A nanobody against a SnoaL-like domain protein: what each swap does at the interface

The target is a SnoaL-like domain-containing protein from Streptosporangiales, possibly one domain of a longer chain: MKEHMMSREVAKEPRDLSRLFFERVNAGDVGGVVELFEPDAVSRFPDGTLAVGHDQLRAAFEELVASGVEFSAVDDRPSLVNGDLAMTSRHLPIGDVPVEVARRQADGSWRWVLDWANVLTS
The binder is a nanobody of 126 residues, which starts as: QVQLQESGGGLVMTGGSLRLSCAVSGRIPDNTIMAWFRQAPGKEREFVSGMRWGGDPTYSADSVKDRFTISRDKTKNTVYLQMNSLKPEDTAVYYCAALTGKFPEFFISEKAYDYWGQGTQVTVSS

A model of the two together, with the target as the first chain:
Amino acid sequence: MKEHMMSREVAKEPRDLSRLFFERVNAGDVGGVVELFEPDAVSRFPDGTLAVGHDQLRAAFEELVASGVEFSAVDDRPSLVNGDLAMTSRHLPIGDVPVEVARRQADGSWRWVLDWANVLTS
Amino acid sequence: QVQLQESGGGLVMTGGSLRLSCAVSGRIPDNTIMAWFRQAPGKEREFVSGMRWGGDPTYSADSVKDRFTISRDKTKNTVYLQMNSLKPEDTAVYYCAALTGKFPEFFISEKAYDYWGQGTQVTVSS
Repeated sequence: MKEHMMSREVAKEPRDLSRLFFERVNAGDVGGVVELFEPDAVSRFPDGTLAVGHDQLRAAFEELVASGVEFSAVDDRPSLVNGDLAMTSRHLPIGDVPVEVARRQADGSWRWVLDWANVLTS
Repeated sequence: QVQLQESGGGLVMTGGSLRLSCAVSGRIPDNTIMAWFRQAPGKEREFVSGMRWGGDPTYSADSVKDRFTISRDKTKNTVYLQMNSLKPEDTAVYYCAALTGKFPEFFISEKAYDYWGQGTQVTVSS
């Protein structure tokens, strides 16, 4: 019932996705993190495992939130946008470059479709 | 699967140097983040320095970045922390840790790390 009465900010631009991701992880909002992904999105994690779809993504993010990690700030790189598709990325201090593909939704918001945790490794 | 054992701690004078070692048993994938944390008496455990097992770059907390250097030797399966220009404020138990999980974005958070050593005491005296 409370979730029905509360609405979440949607990603109005592709660059909003990473900000919302870290804010929602920090707030313990697993449902809100999952909503940043399309229902059939695929994430490849650094250990080589895949999460396919919301159920598997939710399980991974439940573990993340339960660990109690926090992240204070993300400095996104410029997004590359072509119509209803965008690539988003960031440069982590440890050298990783996560890259994602986002897609514009019918309501104009953006969600991630593909997530490759670090494109600099094989 | 991974076991970590620190060594090299001890008593050292202000301004001195010390090198900590972390022996790793088991296979370490290149994308594993190896890090040093420390915990001073009465304080929370804090990130000191980290790097990918596969190599550069390294990242160190601002308080130590000009004085401490993390490195690793793949042939000895060992991670090191070279500590120079030591200060009394560096007195702490130093822990080696490994992050093999899915979320390297959180590598400065101790809670992201899957494997921990038991720690080695470093005491810097006046």

Residues are numbered sequentially along each chain as shown, so the nanobody positions do not follow an antibody numbering scheme. Structures and binding effects alike are computed: interfaces were modelled and then judged by prediction, and nothing here was measured.

The site on the target is mostly loop, with a few helix and strand residues around it. One part is greasy, with F45, L64, V69, F71, L92, P93 and I94. Charged residues sit among these, notably D47, E63, E70, R90 and D96. In the starting model, all three CDRs of the nanobody take part. From CDR1, N31 hydrogen-bonds to the backbone of target P46 and I33 rests on I94. From CDR2, R52 forms a salt bridge with D96, P57 lies against I94 and G95, and Y59 covers P93. CDR3 does most of the work. Its K102 pairs with D47 and touches F45, F103 sits among F45, A60, F61 and L64, and F106 reaches F22, V25, L64, V69, E70 and F71. Nearby, F107 meets P93 and I94, while S109 touches V69.

The first round takes one swap from each CDR, N31→W/R52→Y/F106→H. Taken together, they make a variant that may well bind the target far less tightly than the running best, which is still the starting design. None of the three new side chains has a placement the model can be trusted on. The swaps remove the positive charge that faced target D96 and put a more polar ring where F106 met a largely greasy surface, and either change could plausibly hurt. The round cannot separate them, and the starting design stays.

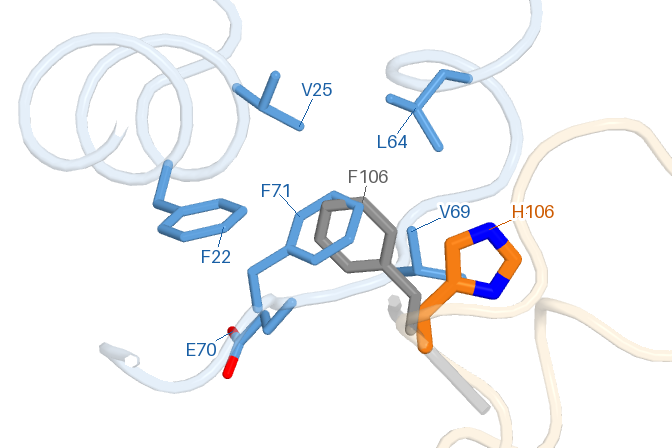
F106→H on the binder, old side chain gray and new one orange, with target residues F22, V25, L64, V69, E70 and F71 in blue. Dashes in these pictures mark polar contacts in a single prediction; the discussion ignores those that don't recur across predictions.

The next round also touches all three CDRs, with I33→V/P57→V/S109→Q. Binder with I33→V/P57→V/S109→Q: a stronger predicted hit than the running best. V33 still rests on target I94, and V57 still covers I94 and G95. Q109 keeps the contact with V69 and adds a hydrogen bond to the backbone of E70, which its longer polar side chain probably makes possible. Some contacts from E105 and F106 to F22 and L92 disappear, yet the prediction improves. The gain belongs to the trio, and all three swaps are carried forward.

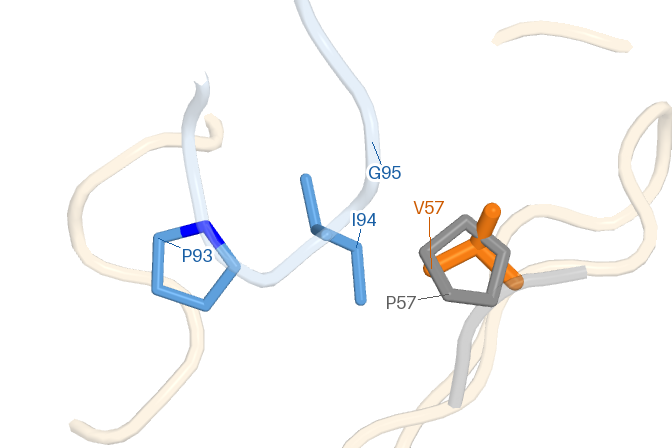
P57→V in CDR2 of the binder, beside target residues P93, I94 and G95.

Now CDR2 changes alone, with R52→K. If the binder takes on R52→K, its engagement with the target will likely be enhanced. K52 keeps the salt bridge with target D96 and also lies against I94. Lysine carries the same positive charge as arginine, so the pairing survives, and the added contact with I94 may account for the gain. As the only swap in the round, it earns the credit itself, and K52 joins the running best.

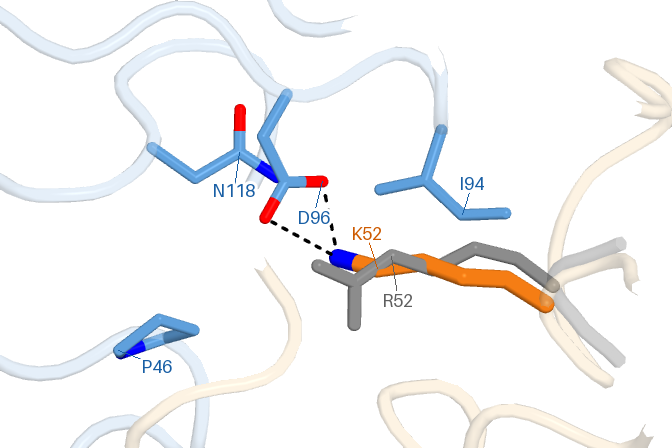
R52→K in CDR2 of the binder, with target residues P46, I94, D96 and N118.

Three CDR3 positions change next, K102→F/F106→M/F107→L. The predicted effect of this set on binding is strongly unfavorable. F102 touches target F45 and D47, but it has no charge to offer the acid. M106 keeps V69 and F71 while giving up L64 and E70, and L107 keeps I94 but loses P93. V33 and F103 also lose contacts, with I94 and F45 respectively. Replacing two aromatic rings with aliphatic side chains probably costs contact surface, though the round does not show which swap matters most. The running best is unchanged.

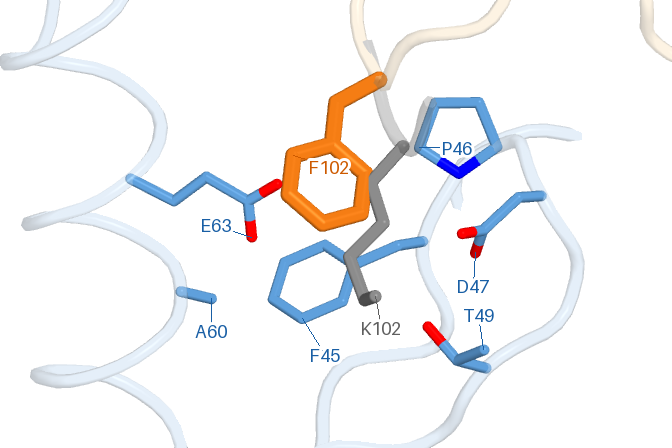
K102→F in CDR3 of the binder, with target residues F45, P46, D47, T49, A60 and E63.

The following round stays in CDR3 with F106→R/F107→L/A112→Y. Taken as a set, they give a variant that may well bind the target much less tightly than the running best. R106 finds a salt bridge with target E63 and touches S67, but the contacts F106 had with L64, V69, E70 and F71 are gone. Y112 hydrogen-bonds to the backbone of A66 and S67, where A112 had only grazed V69. Q109 shifts too, trading V69 and the backbone of E70 for the backbone of S67. The new polar contacts apparently do not repay the lost greasy ones. The set is dropped.

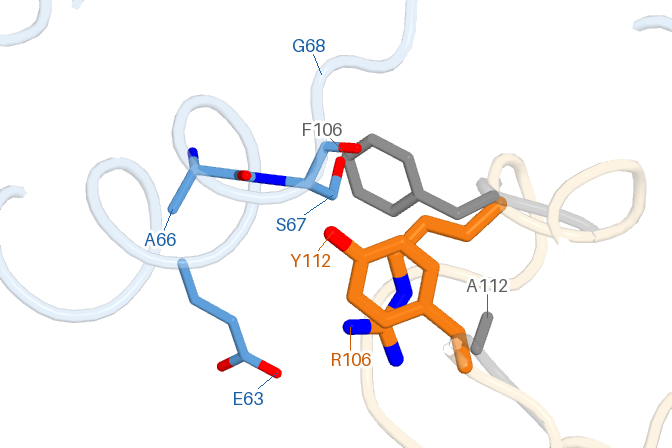
F106→R and A112→Y on the binder, with the old binder laid onto the new pose and target residues E63, A66, S67 and G68 shown.

Position 109 is then tested by itself with Q109→S, which restores the starting residue in the improved background. Binder with Q109→S: a weaker predicted hit than the running best. S109 still touches target V69, but the hydrogen bond to the backbone of E70 is lost. E105 regains F22 and L92, and F106 picks up F21, without rescuing the prediction. The shorter side chain probably cannot reach what glutamine reaches. Q109 stays.

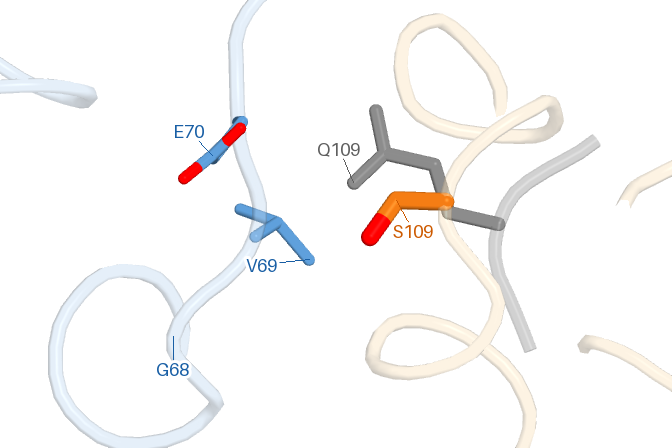
Q109→S in CDR3 of the binder, with target residues G68, V69 and E70.

The same position gets a large aromatic side chain in Q109→W. If the binder takes on Q109→W, its engagement with the target will likely be badly impaired. On contacts alone this is surprising: W109 keeps target V69, keeps a hydrogen bond to the backbone of E70, and adds packing on E70. The contacts do not explain the drop. Q109 stays again.

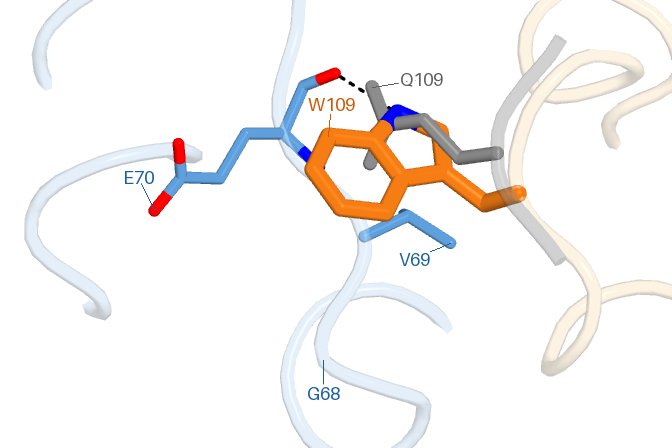
Q109→W in CDR3 of the binder, with target residues G68, V69 and E70.

Three aromatic positions change together next, as Y59→F/F103→W/F107→V. The predicted effect on binding is unfavorable. F59 still covers target P93, and W103 holds F45, F61 and L64 while adding A60. K102 even regains its salt bridge with D47. The visible loss is at 107, where valine only grazes I94 and no longer reaches P93. Its smaller side chain may be the weak point, but the three swaps came together. The running best stands.

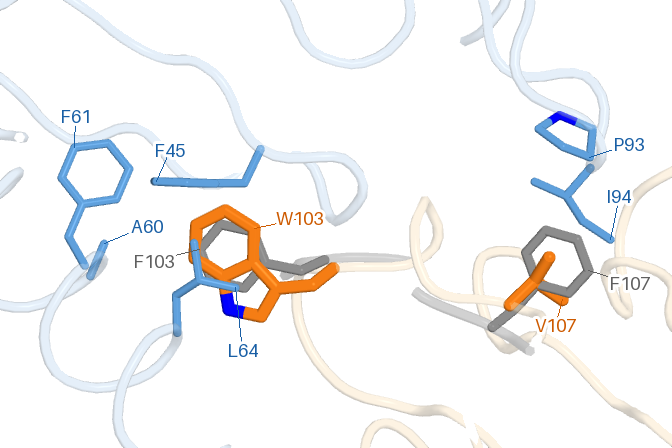
F103→W and F107→V on the binder, with target residues F45, A60, F61, L64, P93 and I94.

CDR1 and CDR3 change together in V33→T/F103→D/F106→M. Taken together, they make a variant that may well bind the target far less tightly than the running best. The model cannot place any of the three new side chains with confidence. F103 had been sitting against target F45, F61 and L64, and a charged aspartate is probably a poor replacement in such greasy surroundings. The shares of T33 and M106 remain unknown, and all three swaps are dropped.

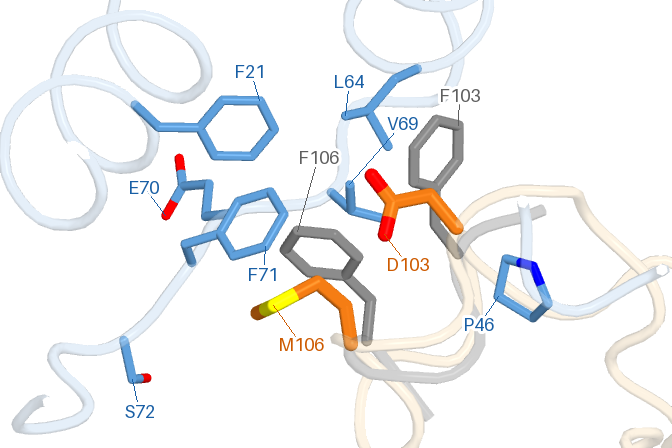
F106→M and F103→D on the binder, with target residues F21, P46, L64, V69, E70, F71 and S72.

A single swap, F106→I, now tests the most connected CDR3 position. Binder with F106→I: a weaker predicted hit than the running best. I106 keeps target V69 and F71 but loses L64 and E70. Isoleucine is greasy enough for the site, so the likely shortfall is size, since it is smaller than phenylalanine and has no ring. With nothing else altered, the loss belongs to this swap, and F106 stays.

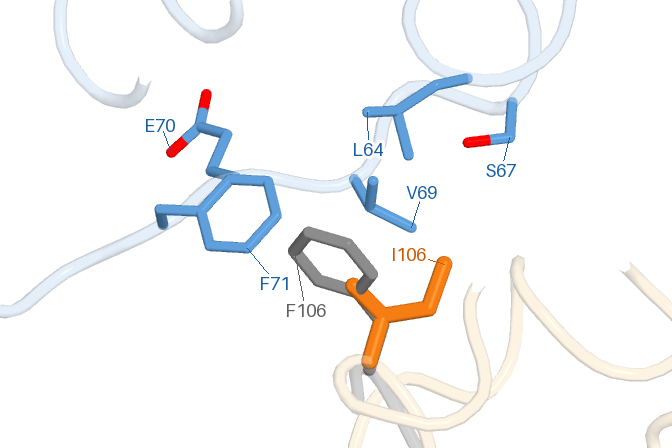
F106→I in CDR3 of the binder, with target residues L64, S67, V69, E70 and F71.

Two CDR2 swaps join one in CDR3 as G50→Y/Y59→E/F103→A. If the binder takes on G50→Y/Y59→E/F103→A, its engagement with the target will likely be severely impaired. No new side chain has a dependable placement. Before the swaps, G50 grazed target I94, Y59 covered P93, and F103 met F45, F61 and L64. Shrinking F103 to alanine removes most of a greasy side chain, and Y59→E swaps a ring for a charge, so both are plausible culprits. Neither can be singled out, and the running best holds.

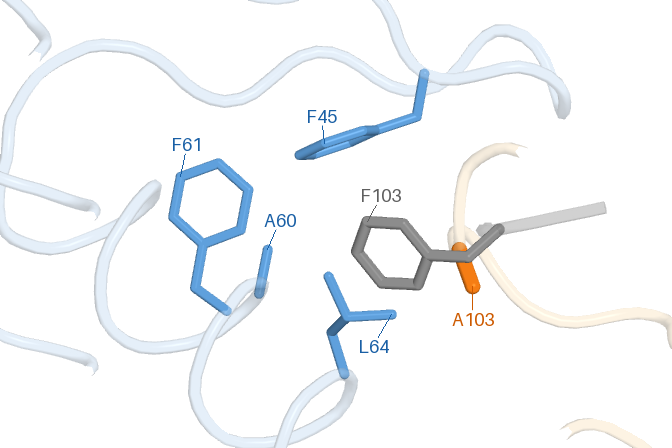
F103→A in CDR3 of the binder, with target residues F45, A60, F61 and L64.

The next set is V57→N/Y59→V/Q109→Y. Its predicted effect on binding is strongly unfavorable. N57 keeps target G95 but loses I94, while V59 keeps P93 and gains I94. Y109 still touches V69 but no longer hydrogen-bonds to the backbone of E70. Losing that bond probably hurts, as it also went missing when serine stood here, although the other two swaps may contribute. The set is not kept.

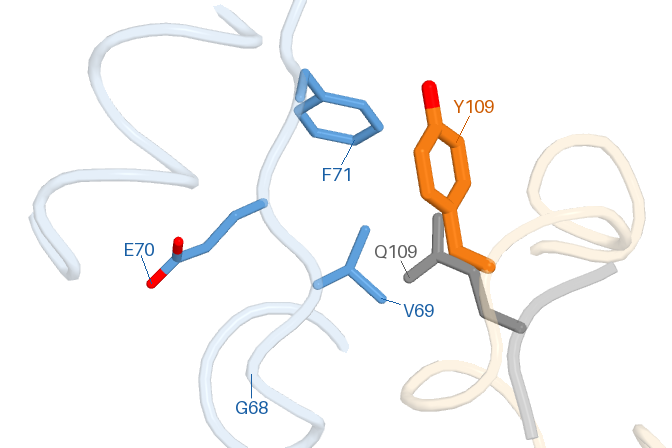
Q109→Y in CDR3 of the binder, with target residues G68, V69, E70 and F71.

M51→V, in CDR2, is tried by itself. Taken alone, the M51→V variant may well bind the target about as tightly as the running best. Both M51 and V51 only graze target I94, so little changes at the interface and little would be expected to. With no gain predicted, M51 stays.

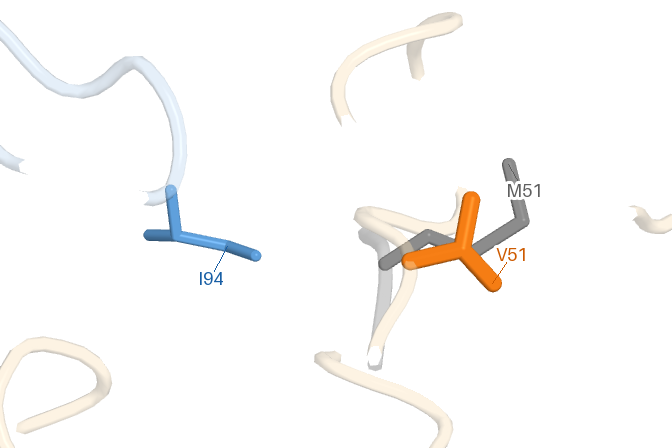
M51→V in CDR2 of the binder, with target residue I94.

CDR3 then takes F103→Q/F106→Y/A112→F. Binder with F103→Q/F106→Y/A112→F: a much weaker predicted hit than the running best. Q103 holds on to target L64 and reaches P46, but loses F45 and F61. Y106 keeps L64, V69 and F71 and gives up E70. F112 packs against S67 and V69, and K111 gains a hydrogen bond to the backbone of G68. Against that, K102 leaves F45, and E105 ends up near D96, where two negative charges should repel. Several losses coincide, so no one swap takes the blame. The running best is kept.

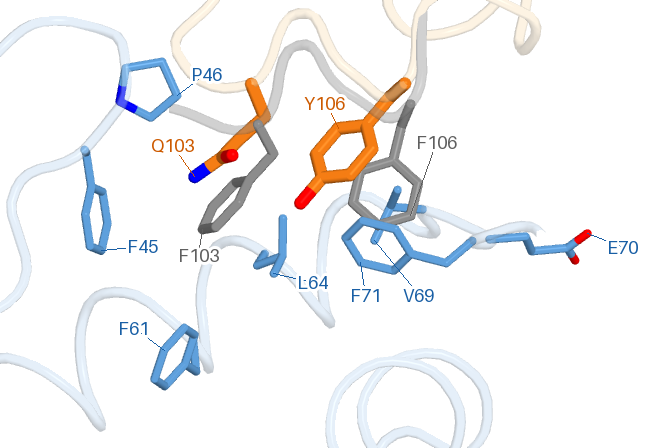
F106→Y and F103→Q on the binder, with target residues F45, P46, F61, L64, V69, E70 and F71.

N31→S/F103→M/P104→T combines one CDR1 swap with two neighbors in CDR3. If the binder takes on N31→S/F103→M/P104→T, its engagement with the target will likely be enhanced. S31 merely grazes target P46 and D47, where N31 had packed. M103 keeps L64 but trades F45 and F61 for S67 and V69, and T104 keeps P46. Elsewhere, K102 regains its salt bridge with D47, and E105 touches L92. The restored charge pair may help, but the credit stays with the trio. All three swaps enter the running best.

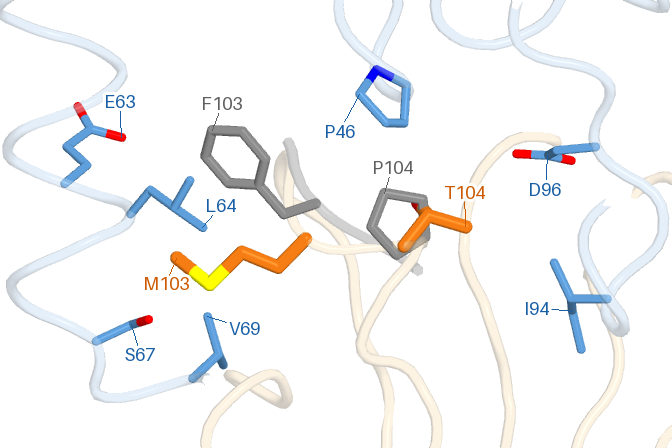
F103→M and P104→T on the binder, with target residues P46, E63, L64, S67, V69, I94 and D96.

On this updated background come G50→E/K52→R/F106→S. The predicted effect on binding is strongly unfavorable. E50 packs against target I94. R52 holds the salt bridge with D96 but loses the contact with I94. S106 hydrogen-bonds to the backbone of E70 and still touches F71, but L64 and V69 are lost. Two salt bridges also vanish, K102 with D47 and E105 with R90. Serine is small and polar, probably a poor stand-in for phenylalanine on this greasy patch, though the other swaps may share the cost. None is carried forward.

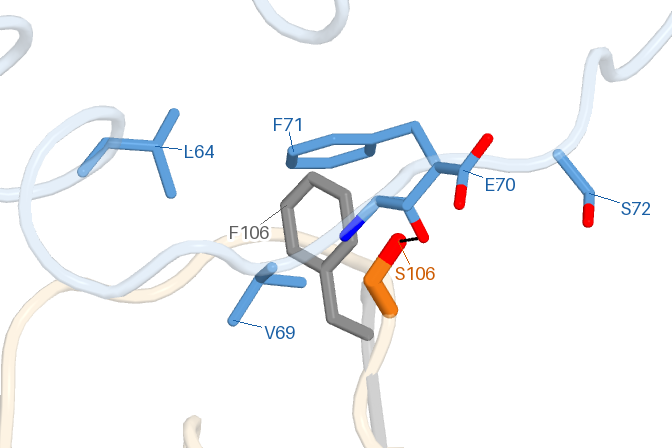
F106→S in CDR3 of the binder, with target residues L64, V69, E70, F71 and S72.

Three more CDR3 positions move in T104→Y/Q109→E/A112→V. Taken together, they make a variant that may well bind the target far less tightly than the running best. Y104 looks good by itself, keeping target P46 and adding both packing and a hydrogen bond to D96. V112 now packs on V69. E109, however, loses V69 and the hydrogen bond to the backbone of E70, and only grazes that residue. Its negative charge is probably unwelcome beside the acidic E70, though the round does not isolate it. The running best remains.

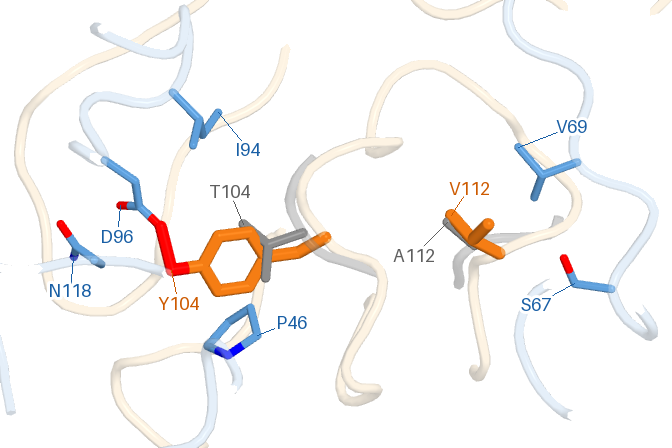
T104→Y and A112→V on the binder, with target residues P46, S67, V69, I94, D96 and N118.

One swap from each CDR makes up S31→L/Y59→W/K102→G. Binder with S31→L/Y59→W/K102→G: a much weaker predicted hit than the running best. L31 makes no steady contact with the target, and W59 still covers P93. G102 only grazes P46 and D47, so the salt bridge with D47 and the packing on F45 are gone. V57 also loses I94 and G95. Glycine has no side chain to carry a charge, which probably matters here, but the swaps were made together. All three are dropped.

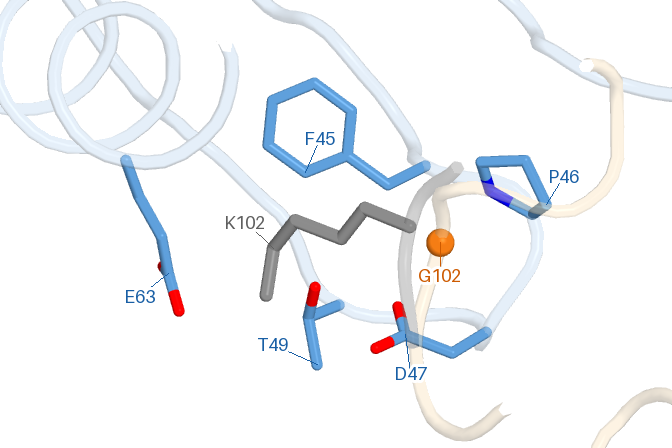
K102→G in CDR3 of the binder, with target residues F45, P46, D47, T49 and E63.

The overall best is therefore the design reached with N31→S/F103→M/P104→T, on top of I33→V, P57→V, S109→Q and R52→K. It is predicted to bind far better than the starting design, and its modelled interface is confident. Its sequence is: QVQLQESGGGLVMTGGSLRLSCAVSGRIPDSTVMAWFRQAPGKEREFVSGMKWGGDVTYSADSVKDRFTISRDKTKNTVYLQMNSLKPEDTAVYYCAALTGKMTEFFIQEKAYDYWGQGTQVTVSS

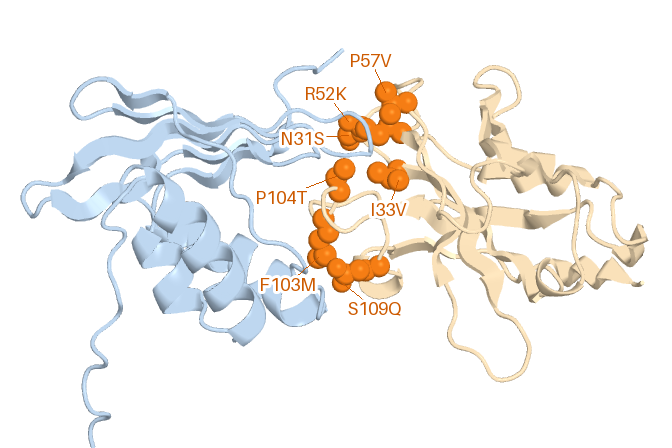
The whole final complex, with the target in pale blue, the binder in pale orange, and the side chains that differ from the start as orange spheres.

What the predictions favor on this target is a greasy CDR3 core framed by a few well-placed polar and charged contacts. Position 106 on the binder is the clearest anchor. It favors phenylalanine against target L64, V69, E70 and F71; isoleucine alone is predicted to be worse, and every set that put histidine, methionine, arginine, tyrosine or serine there also lost ground. Position 109 favors glutamine, which touches V69 and hydrogen-bonds to the backbone of E70. Serine and tryptophan each fail there alone, while tyrosine and glutamate fail only in company, so they are less certain.

At position 52, a positive charge suits target D96, and lysine is favored over arginine in the one direct comparison. Position 102 also seems to want its lysine, facing D47 and F45, since the sets with phenylalanine or glycine fared much worse. Small greasy residues serve well at 33 and 57, where valine sits against I94, and in the second case G95 too. Position 103 does well with methionine, though only as part of a winning trio; sets with aspartate, alanine, glutamine or tryptophan there all fell short. Threonine at 104 and serine at 31 share that same trio's credit.

Y59 against P93 and F107 against P93 and I94 are best left alone for now, because no set that changed either one improved, though neither was tested by itself. Position 51 looks tolerant, at least of valine. The things to avoid are polar or shrunken side chains at 106, losing the positive charge at 52 or 102, and assuming that more contact means better binding: tryptophan at 109 kept every contact of glutamine, added another, and was still predicted to be much worse.